# Recognition of a Methylobacterium PilZ domain by an antibody Fv

The surface covered by the antibody Fv in this study consisted mostly of β-strands and their connecting loops, with hydrophobic side chains lying among acidic and basic ones. It belonged to a PilZ domain-containing protein from Methylobacterium.

Target sequence: MSENRSLVRRQTFRHAEIIISAALAFTCSVANLTEAGALLLVRSESAVPDVFDLTIGPSDDRHPCRVIWRLPGEVGVCFETTRAEA

Starting Fv: VH: QVQLQQSGPGLVKPSQTLSLTCGISGDSISNSNYRWNWLRQSPSRGLEWLGRTKVGDGGSNDYAVSMKSRITINPDTSRNQFSLQLNSVTPEDTAVYYCARAPRYSGGVLENVDMVWGRGTLVTVSS VL: QSVLTQPPSASGTPGQRVTISCSGSSSNIEIPGVNWYQQVPGKPPKLLIYYNNKRASGVSDRFSGSKSGTSASLAISGLQSEDEADYYCEAYVYGLGEVVFGGGTKLTVL

Computed backbone of the complex, before any changes:
């Protein structure tokens, strides 16, 4: 009957931006945010770069990201320890 | 059609605060499809991005790393404008300052990317 | 010295194809991507190319962009006298969030 609630846990959705260039970013939503990564809800998973900076509102914290997997409308990323090589 | 109208003093003394304003006509500063930027250009440093602001959705600013300690960009929704304050200026801050509206879009292929610039304001920092 | 390196000048004759290079690093050109701007004397910069090879609204298809590794290139085909301008590359710095420009290339149409 009523059962375990461990199957799906939704965190508060946060608005986020996938930074493409100085002038452009894709908007997305963050569904599952952890210290190590996130699930991003996007309009087109194939349009998301393999590596990018993600800013997550409202504080707009910056997270260097690498895509781990793609599904329709979803992108799983891991956060990288930032390396500033400019 | 969208126009950006810059105003502010053209001469600022060293150690003072540089203050400029960019008025927006033909669009709203709250338009979520865009971000509102300040840039500058000088012969010695070329083009430099200073920062940008967004309105709504929590509101936030991004600043160039080299500028973060001295710069503030403030949106003003009631006057449909945004400002630049740069503290503790030196002669190296002499430049033509531009405001610009840059596009933002939610995912997918972007068509009709358009960037609108103000005409520029020369600010000289000199005693 | 700018993070992105461009030749200070380039030239061509009407009808020719000219390319302008931009060299950077793995954290600015290779990963996020490159924008290109045209600046005609006396005017503010105008966005030509965004995200490596996509043309901004109203930009002629004579302008094209490409990227390979840590280098990017702007090409102008069918060169016209109106193309005489300064051209700047621009990149976002991955991890830092900073935006950087090249030093600019002055294109002269002979």
């Amino acid at each position: 009957m009523s059962e375990n609630r461990s199957l799906v846990r939704r965190q508060t959705f946060r608005h986020a931006e996938i930074i493409i260039s100085a002038a452009l970013a894709f908007t997305c939503s963050v569904a599952n945010l952890t210290e190590a990564g996130a699930l991003l809800l996007v309009r087109s998973e194939s349009a998301v770069p393999d590596v990018f900076d993600l800013t997550i509102g409202p504080s707009d914290d910056r997270h260097p990201c690498r895509v781990i997997w793609r599904l329709p409308g979803e992108v799983g990323v891991c956060f990288e320890t930032t390396r500033a090589e400019a | 059609q969208v126009q950006l109208q810059q105003s502010g003093p053209g001469l600022v003394k060293p150690s003072q605060t540089l203050s400029l304003t960019c008025g927006i006509s033909g669009d709203s500063i709250s338009n979520s499809n865009y971000r509102w930027n300040w840039l500058r250009q000088s012969p010695s440093r070329g083009l430099e991005w200073l920062g940008r602001t967004k309105v709504g959705d929590g509101g936030s600013n991004d600043y160039a790393v080299s500028m973060k300690s001295r710069i503030t960009i403030n949106p003003d929704t009631s006057r449909n404008q945004f400002s630049l304050q740069l503290n503790s200026v030196t002669p190296e801050d002499t430049a033509v300052y531009y405001c610009a509206r840059a596009p933002r879009y939610s995912g997918g292929v972007l068509e009709n990317v358009d960037m609108v610039w103000g005409r520029g304001t020369l600010v000289t920092v000199s005693s | 010295q700018s993070v992105l390196t461009q030749p200070p000048s380039a030239s061509g004759t009407p009808g020719q194809r000219v390319t302008i290079s931009c060299s950077g690093s793995s954290s600015n050109i290779e990963i996020p991507g490159v924008n290109w701007y045209q600046q005609v004397p006396g005017k503010p910069p105008k966005l030509l190319i965004y995200y490596n090879n996509k043309r901004a609204s109203g930009v002629s298809d004579r302008f094209s962009g490409s990227k390979s590794g840590t280098s990017a290139s702007l090409a102008i085909s069918g060169l016209q006298s109106e193309d005489e301008a300064d051209y700047y590359c621009e990149a976002y710095v991955y991890g830092l969030g900073e935006v950087v420009f090249g030093g600019g290339t002055k294109l002269t149409v002979l």

Binder residues are marked VH or VL, and unmarked residues belong to the target. Numbering is sequential along each chain and follows no antibody scheme. All structures and effects described here are predictions from a model, untested by experiment.

1. The double mutation VH R104->Q and VH G107->N, in CDR-H3, scored below the starting design. VH R104 had formed a salt bridge with E17 and rested against T27, while VH G107 had only grazed T27 and R43. The variant could not be placed reliably on the target. Loss of the salt bridge was a plausible cause, although the two mutations were not separated.

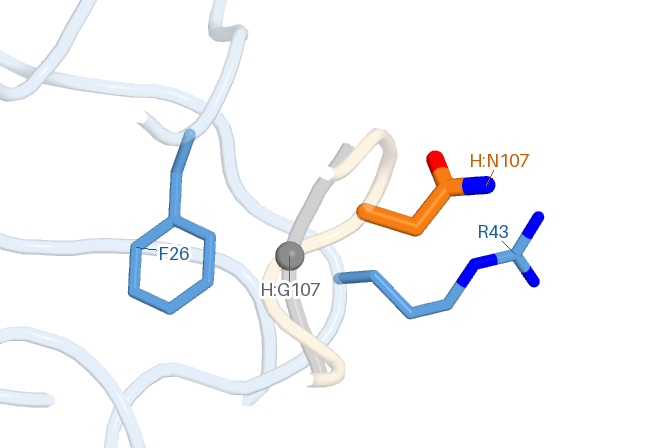
VH G107->N near target F26 and R43, with the old side chain in gray, the new one in orange and target residues in blue. Only one of the repeated predictions is pictured each time, with dashes for its possible hydrogen bonds; a bond that most other predictions lack is treated as absent in the text.

2. VL L96->V, in CDR-L3, left predicted binding essentially unchanged. The leucine had lain against A84, whereas the shorter valine only brushed D53 and R62, and VL E90 gained contact with A22. The A84 contact therefore seemed dispensable. The starting design remained the current lead.

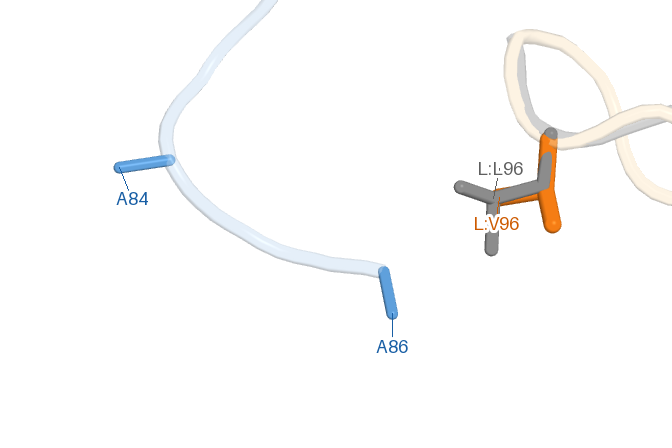
VL L96->V with target A84 and A86.

3. VL Y92->N was computed to be unfavorable. This CDR-L3 tyrosine had packed against I19, S21 and D53 and hydrogen-bonded to D53. No dependable model of the new complex emerged, but asparagine probably lacked the reach and aromatic surface to do both jobs.

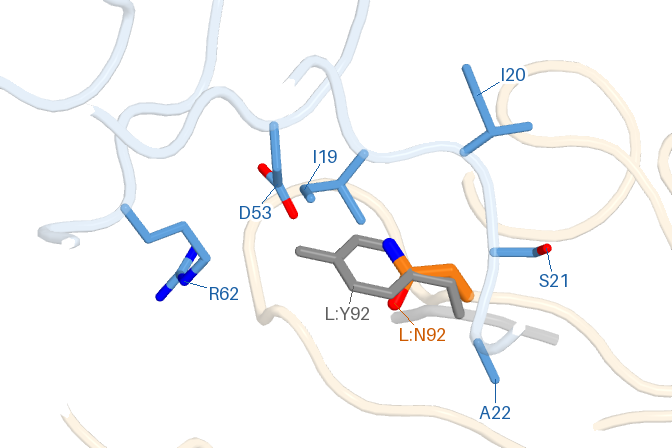
VL Y92->N among target I19, I20, S21, A22, D53 and R62.

4. With VH P103->H, in CDR-H3, computed binding went up. Proline had rested on L24; histidine made backbone-to-backbone hydrogen bonds with A23 and A25. Proline has no amide hydrogen and restricts the main chain, so its removal may have mattered more than the imidazole ring. VH L110 took up contact with L24 as VL Y50 lost it, and new packing on A22 and A23 accompanied the loss of CDR-H2 hydrogen bonds to A22 and D60. This variant became the current lead.

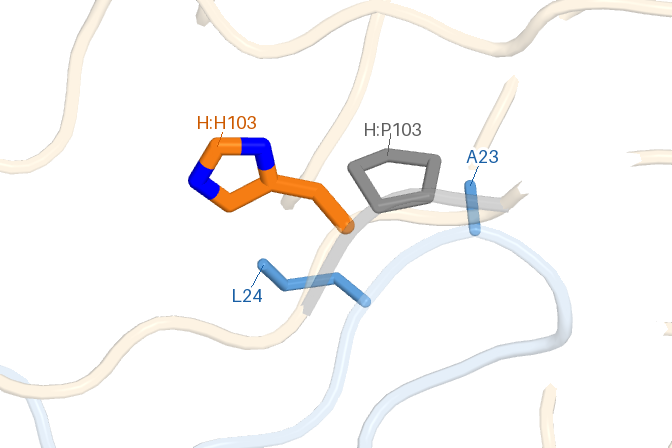
VH P103->H beside target A23 and L24.

5. The variant combining VL Y51->K and VL Y92->K scored far below the current lead. VL Y51, in CDR-L2, had covered I20, F26 and A47 and hydrogen-bonded to the A47 backbone. VL Y92 had packed against I19 and D53 and hydrogen-bonded to D53 and R62. The new binding geometry was uncertain, but flexible, charged lysines presumably substituted poorly for rings on these partly hydrophobic patches.

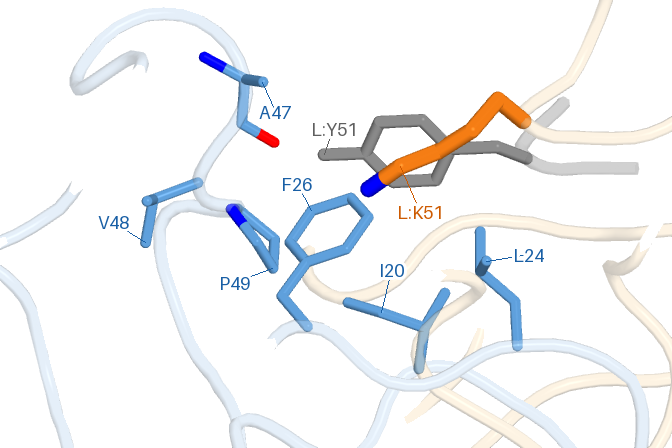
VL Y51->K, superimposed on the earlier design's pose, with target I20, L24, F26, A47, V48 and P49.

6. VH G58->L in CDR-H2 and VH S106->E in CDR-H3 together improved predicted binding. The old residues had made only glancing contacts, the glycine with P58 and the serine with T27 and R43. Leucine now packed against H15, and glutamate formed a salt bridge with R43. VH G107 also gained a main-chain hydrogen bond to T27. Either the added packing or the charge pairing could have been responsible, and both mutations were carried forward.

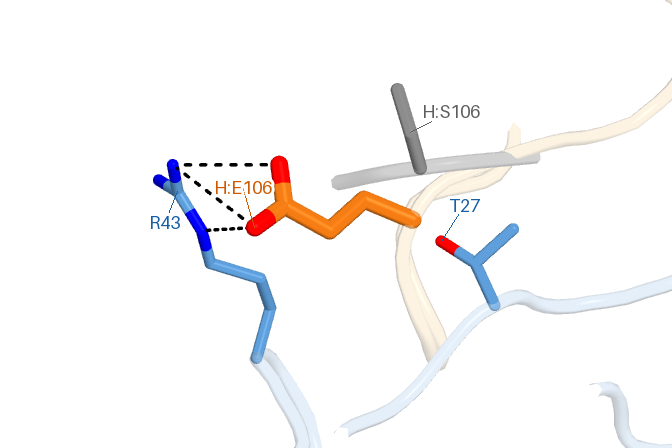
VH S106->E with target T27 and R43.

7. The modelled interaction got stronger with VL I31->S, in CDR-L1. Isoleucine had made no persistent target contact, and serine scarcely reached V51, so direct contacts did not explain the gain. Neighboring VL P32 came to rest on I20, suggesting that the smaller residue let the loop settle differently, although some contacts with A47 and R62 were lost. The mutation was kept.

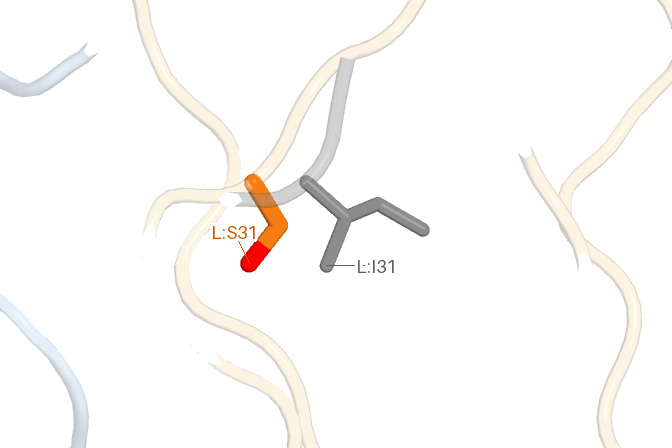
VL I31->S, with no target residue near enough to be drawn.

8. Predicted binding was greatly reduced by VL P32->L together with VL Y94->G. Leucine kept the proline's contact with P49 and exchanged I20 for F52. The CDR-L3 tyrosine had spanned V51, F52, P64 and C65, whereas glycine merely skimmed D53. Uncovering that hydrophobic patch was a likely cost, though not one tested alone. Farther away, VH R104 lost its salt bridge to E17, and VH G107 its backbone bonds to T27 and R43.

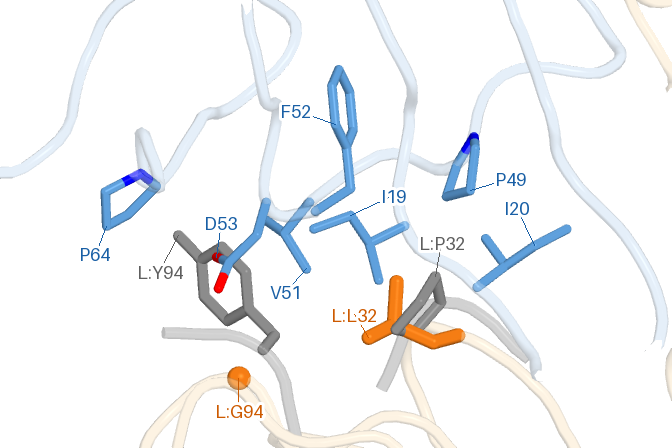
VL Y94->G and VL P32->L with target I19, I20, P49, V51, F52, D53 and P64.

9. VH D114->E, in CDR-H3, scored level with the current lead and was not kept. Neither acid engaged the target steadily, consistent with the neutral result, although VL Y94 lost contact with C65.

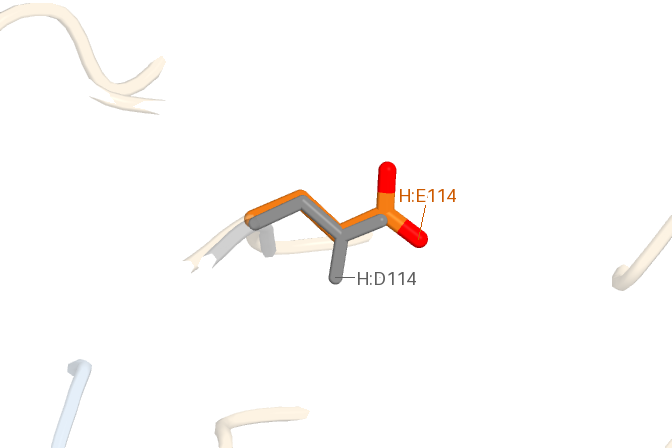
VH D114->E, with no target residue within drawing range.

10. Computed binding went down sharply with VH R104->H. Histidine still touched T27 and hydrogen-bonded to E17, but the arginine's salt bridge was gone, as was packing by VH L110 on A47 and VH M115 on A22. A new salt bridge from VH K54 to E17 evidently did not compensate. Together with the earlier glutamine variant, this suggested a need for a long, positively charged side chain here.

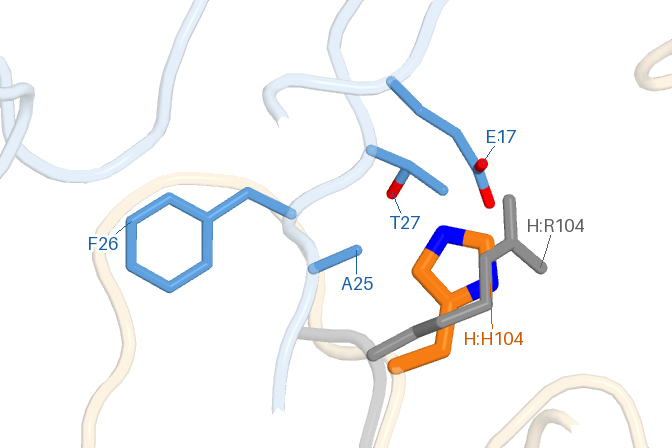
VH R104->H with target E17, A25, F26 and T27.

11. The pair VH Y105->W and VH G107->D was computed to be unfavorable. Tryptophan preserved the tyrosine's contact with L24 and its backbone bonds to A25 and T27. Glycine had paired its main chain with those of T27, R43 and S44; aspartate pressed against F26, V42 and R43 and bonded to the R43 and S44 backbones, but no longer to T27. A side chain here may have disturbed the close main-chain fit, though a cost from the tryptophan could not be excluded.

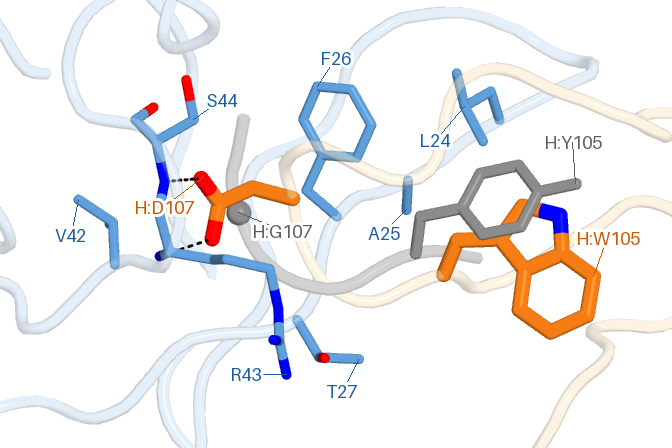
VH G107->D and VH Y105->W with target L24 to T27 and V42 to S44.

12. VL E30->D made no appreciable difference to predicted binding and was not retained. The CDR-L1 glutamate had touched V51, whereas the shorter aspartate found no stable partner, implying that this contact contributed little.

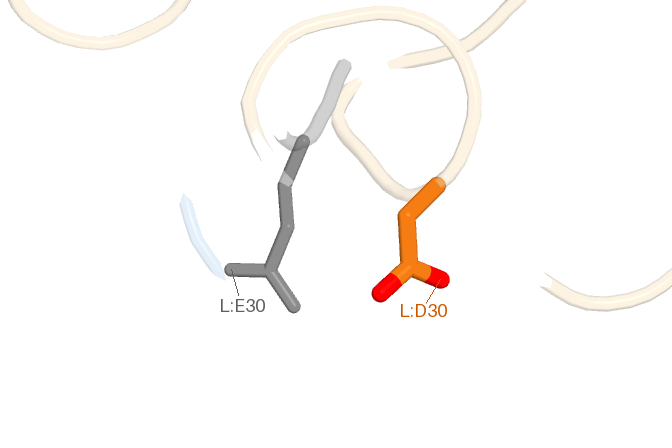
VL E30->D, with the old binder superimposed on the new pose and no target residue close enough to show.

13. VL G95->T with VL G97->S, in CDR-L3, was computed to be about neutral. Threonine gave up the glycine's backbone hydrogen bond to D53 and only grazed A84. Serine turned faint contacts into a hydrogen bond to D53 and a backbone bond to R62. Gains and losses may have cancelled, and the current lead stood.

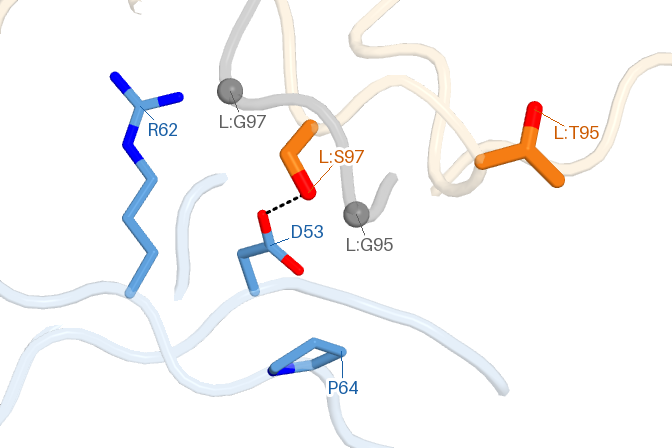
VL G97->S and VL G95->T near target D53, R62 and P64.

14. With VH L110->Q, in CDR-H3, the modelled interaction got weaker. Leucine had bridged F26 and A47, but glutamine retained only F26. Its polar amide was probably a poor match for this nonpolar surface.

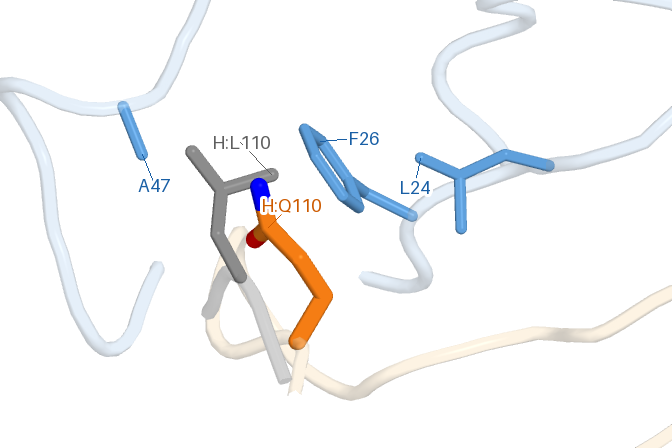
VH L110->Q with target L24, F26 and A47.

15. VH Y105->K combined with VL N53->D scored above the current lead, and both were kept. Lysine preserved the L24 contact and the backbone pairing with A25 and T27, while adding packing on F26 and further backbone bonding to T27. Its methylene chain apparently served in place of a ring. VL position 53, in CDR-L2, had no steady target contact before or after, but an indirect or electrostatic contribution remained possible.

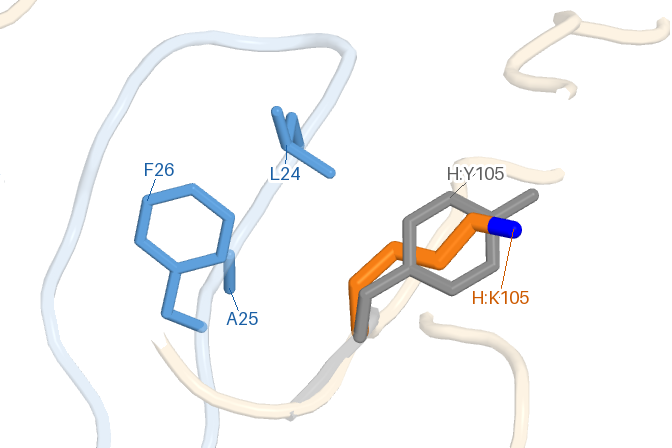
VH Y105->K beside target L24, A25 and F26.

The best design overall was variant 15, which carried VH G58->L, P103->H, Y105->K and S106->E, together with VL I31->S and N53->D. It scored far above the starting Fv, and its interface was predicted with confidence.

Final Fv: VH: QVQLQQSGPGLVKPSQTLSLTCGISGDSISNSNYRWNWLRQSPSRGLEWLGRTKVGDLGSNDYAVSMKSRITINPDTSRNQFSLQLNSVTPEDTAVYYCARAHRKEGGVLENVDMVWGRGTLVTVSS VL: QSVLTQPPSASGTPGQRVTISCSGSSSNIESPGVNWYQQVPGKPPKLLIYYNDKRASGVSDRFSGSKSGTSASLAISGLQSEDEADYYCEAYVYGLGEVVFGGGTKLTVL

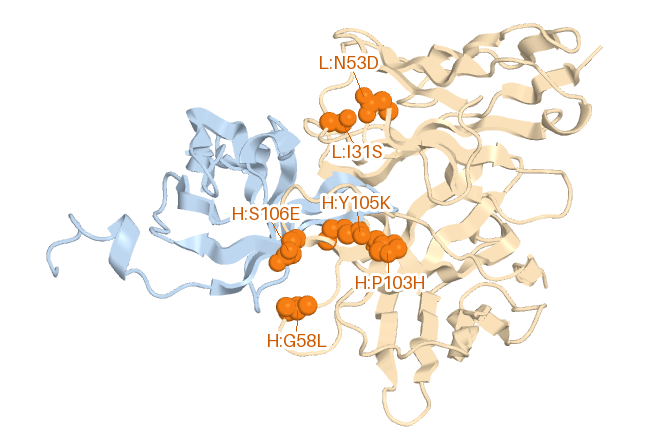
The whole final complex, with the target in pale blue, the binder in pale orange and side chains that differ from the start as orange spheres.

The predictions favored a CDR-H3 that paired its backbone with the target from A23 to T27. Histidine suited VH 103 better than proline, VH 105 needed no aromatic ring, and both variants that replaced VH G107 scored lower, though each carried a second mutation. Around this backbone, the preferred side chains were arginine at VH 104 facing E17, a hydrophobic residue at VH 110 over F26 and A47, and tyrosine at VL 92 against I19 and D53. Serine was preferred to isoleucine at VL 31.

Evidence from paired mutations also supported tyrosines at VL 51 and VL 94, over the patches around I20 and F52. Leucine at VH 58 and glutamate at VH 106 were favored jointly, although their contacts were not prominent in the final model. The predictions argued against removing the positive charge at VH 104, making VH 110 polar, or trading the contacting VL tyrosines for small or charged residues.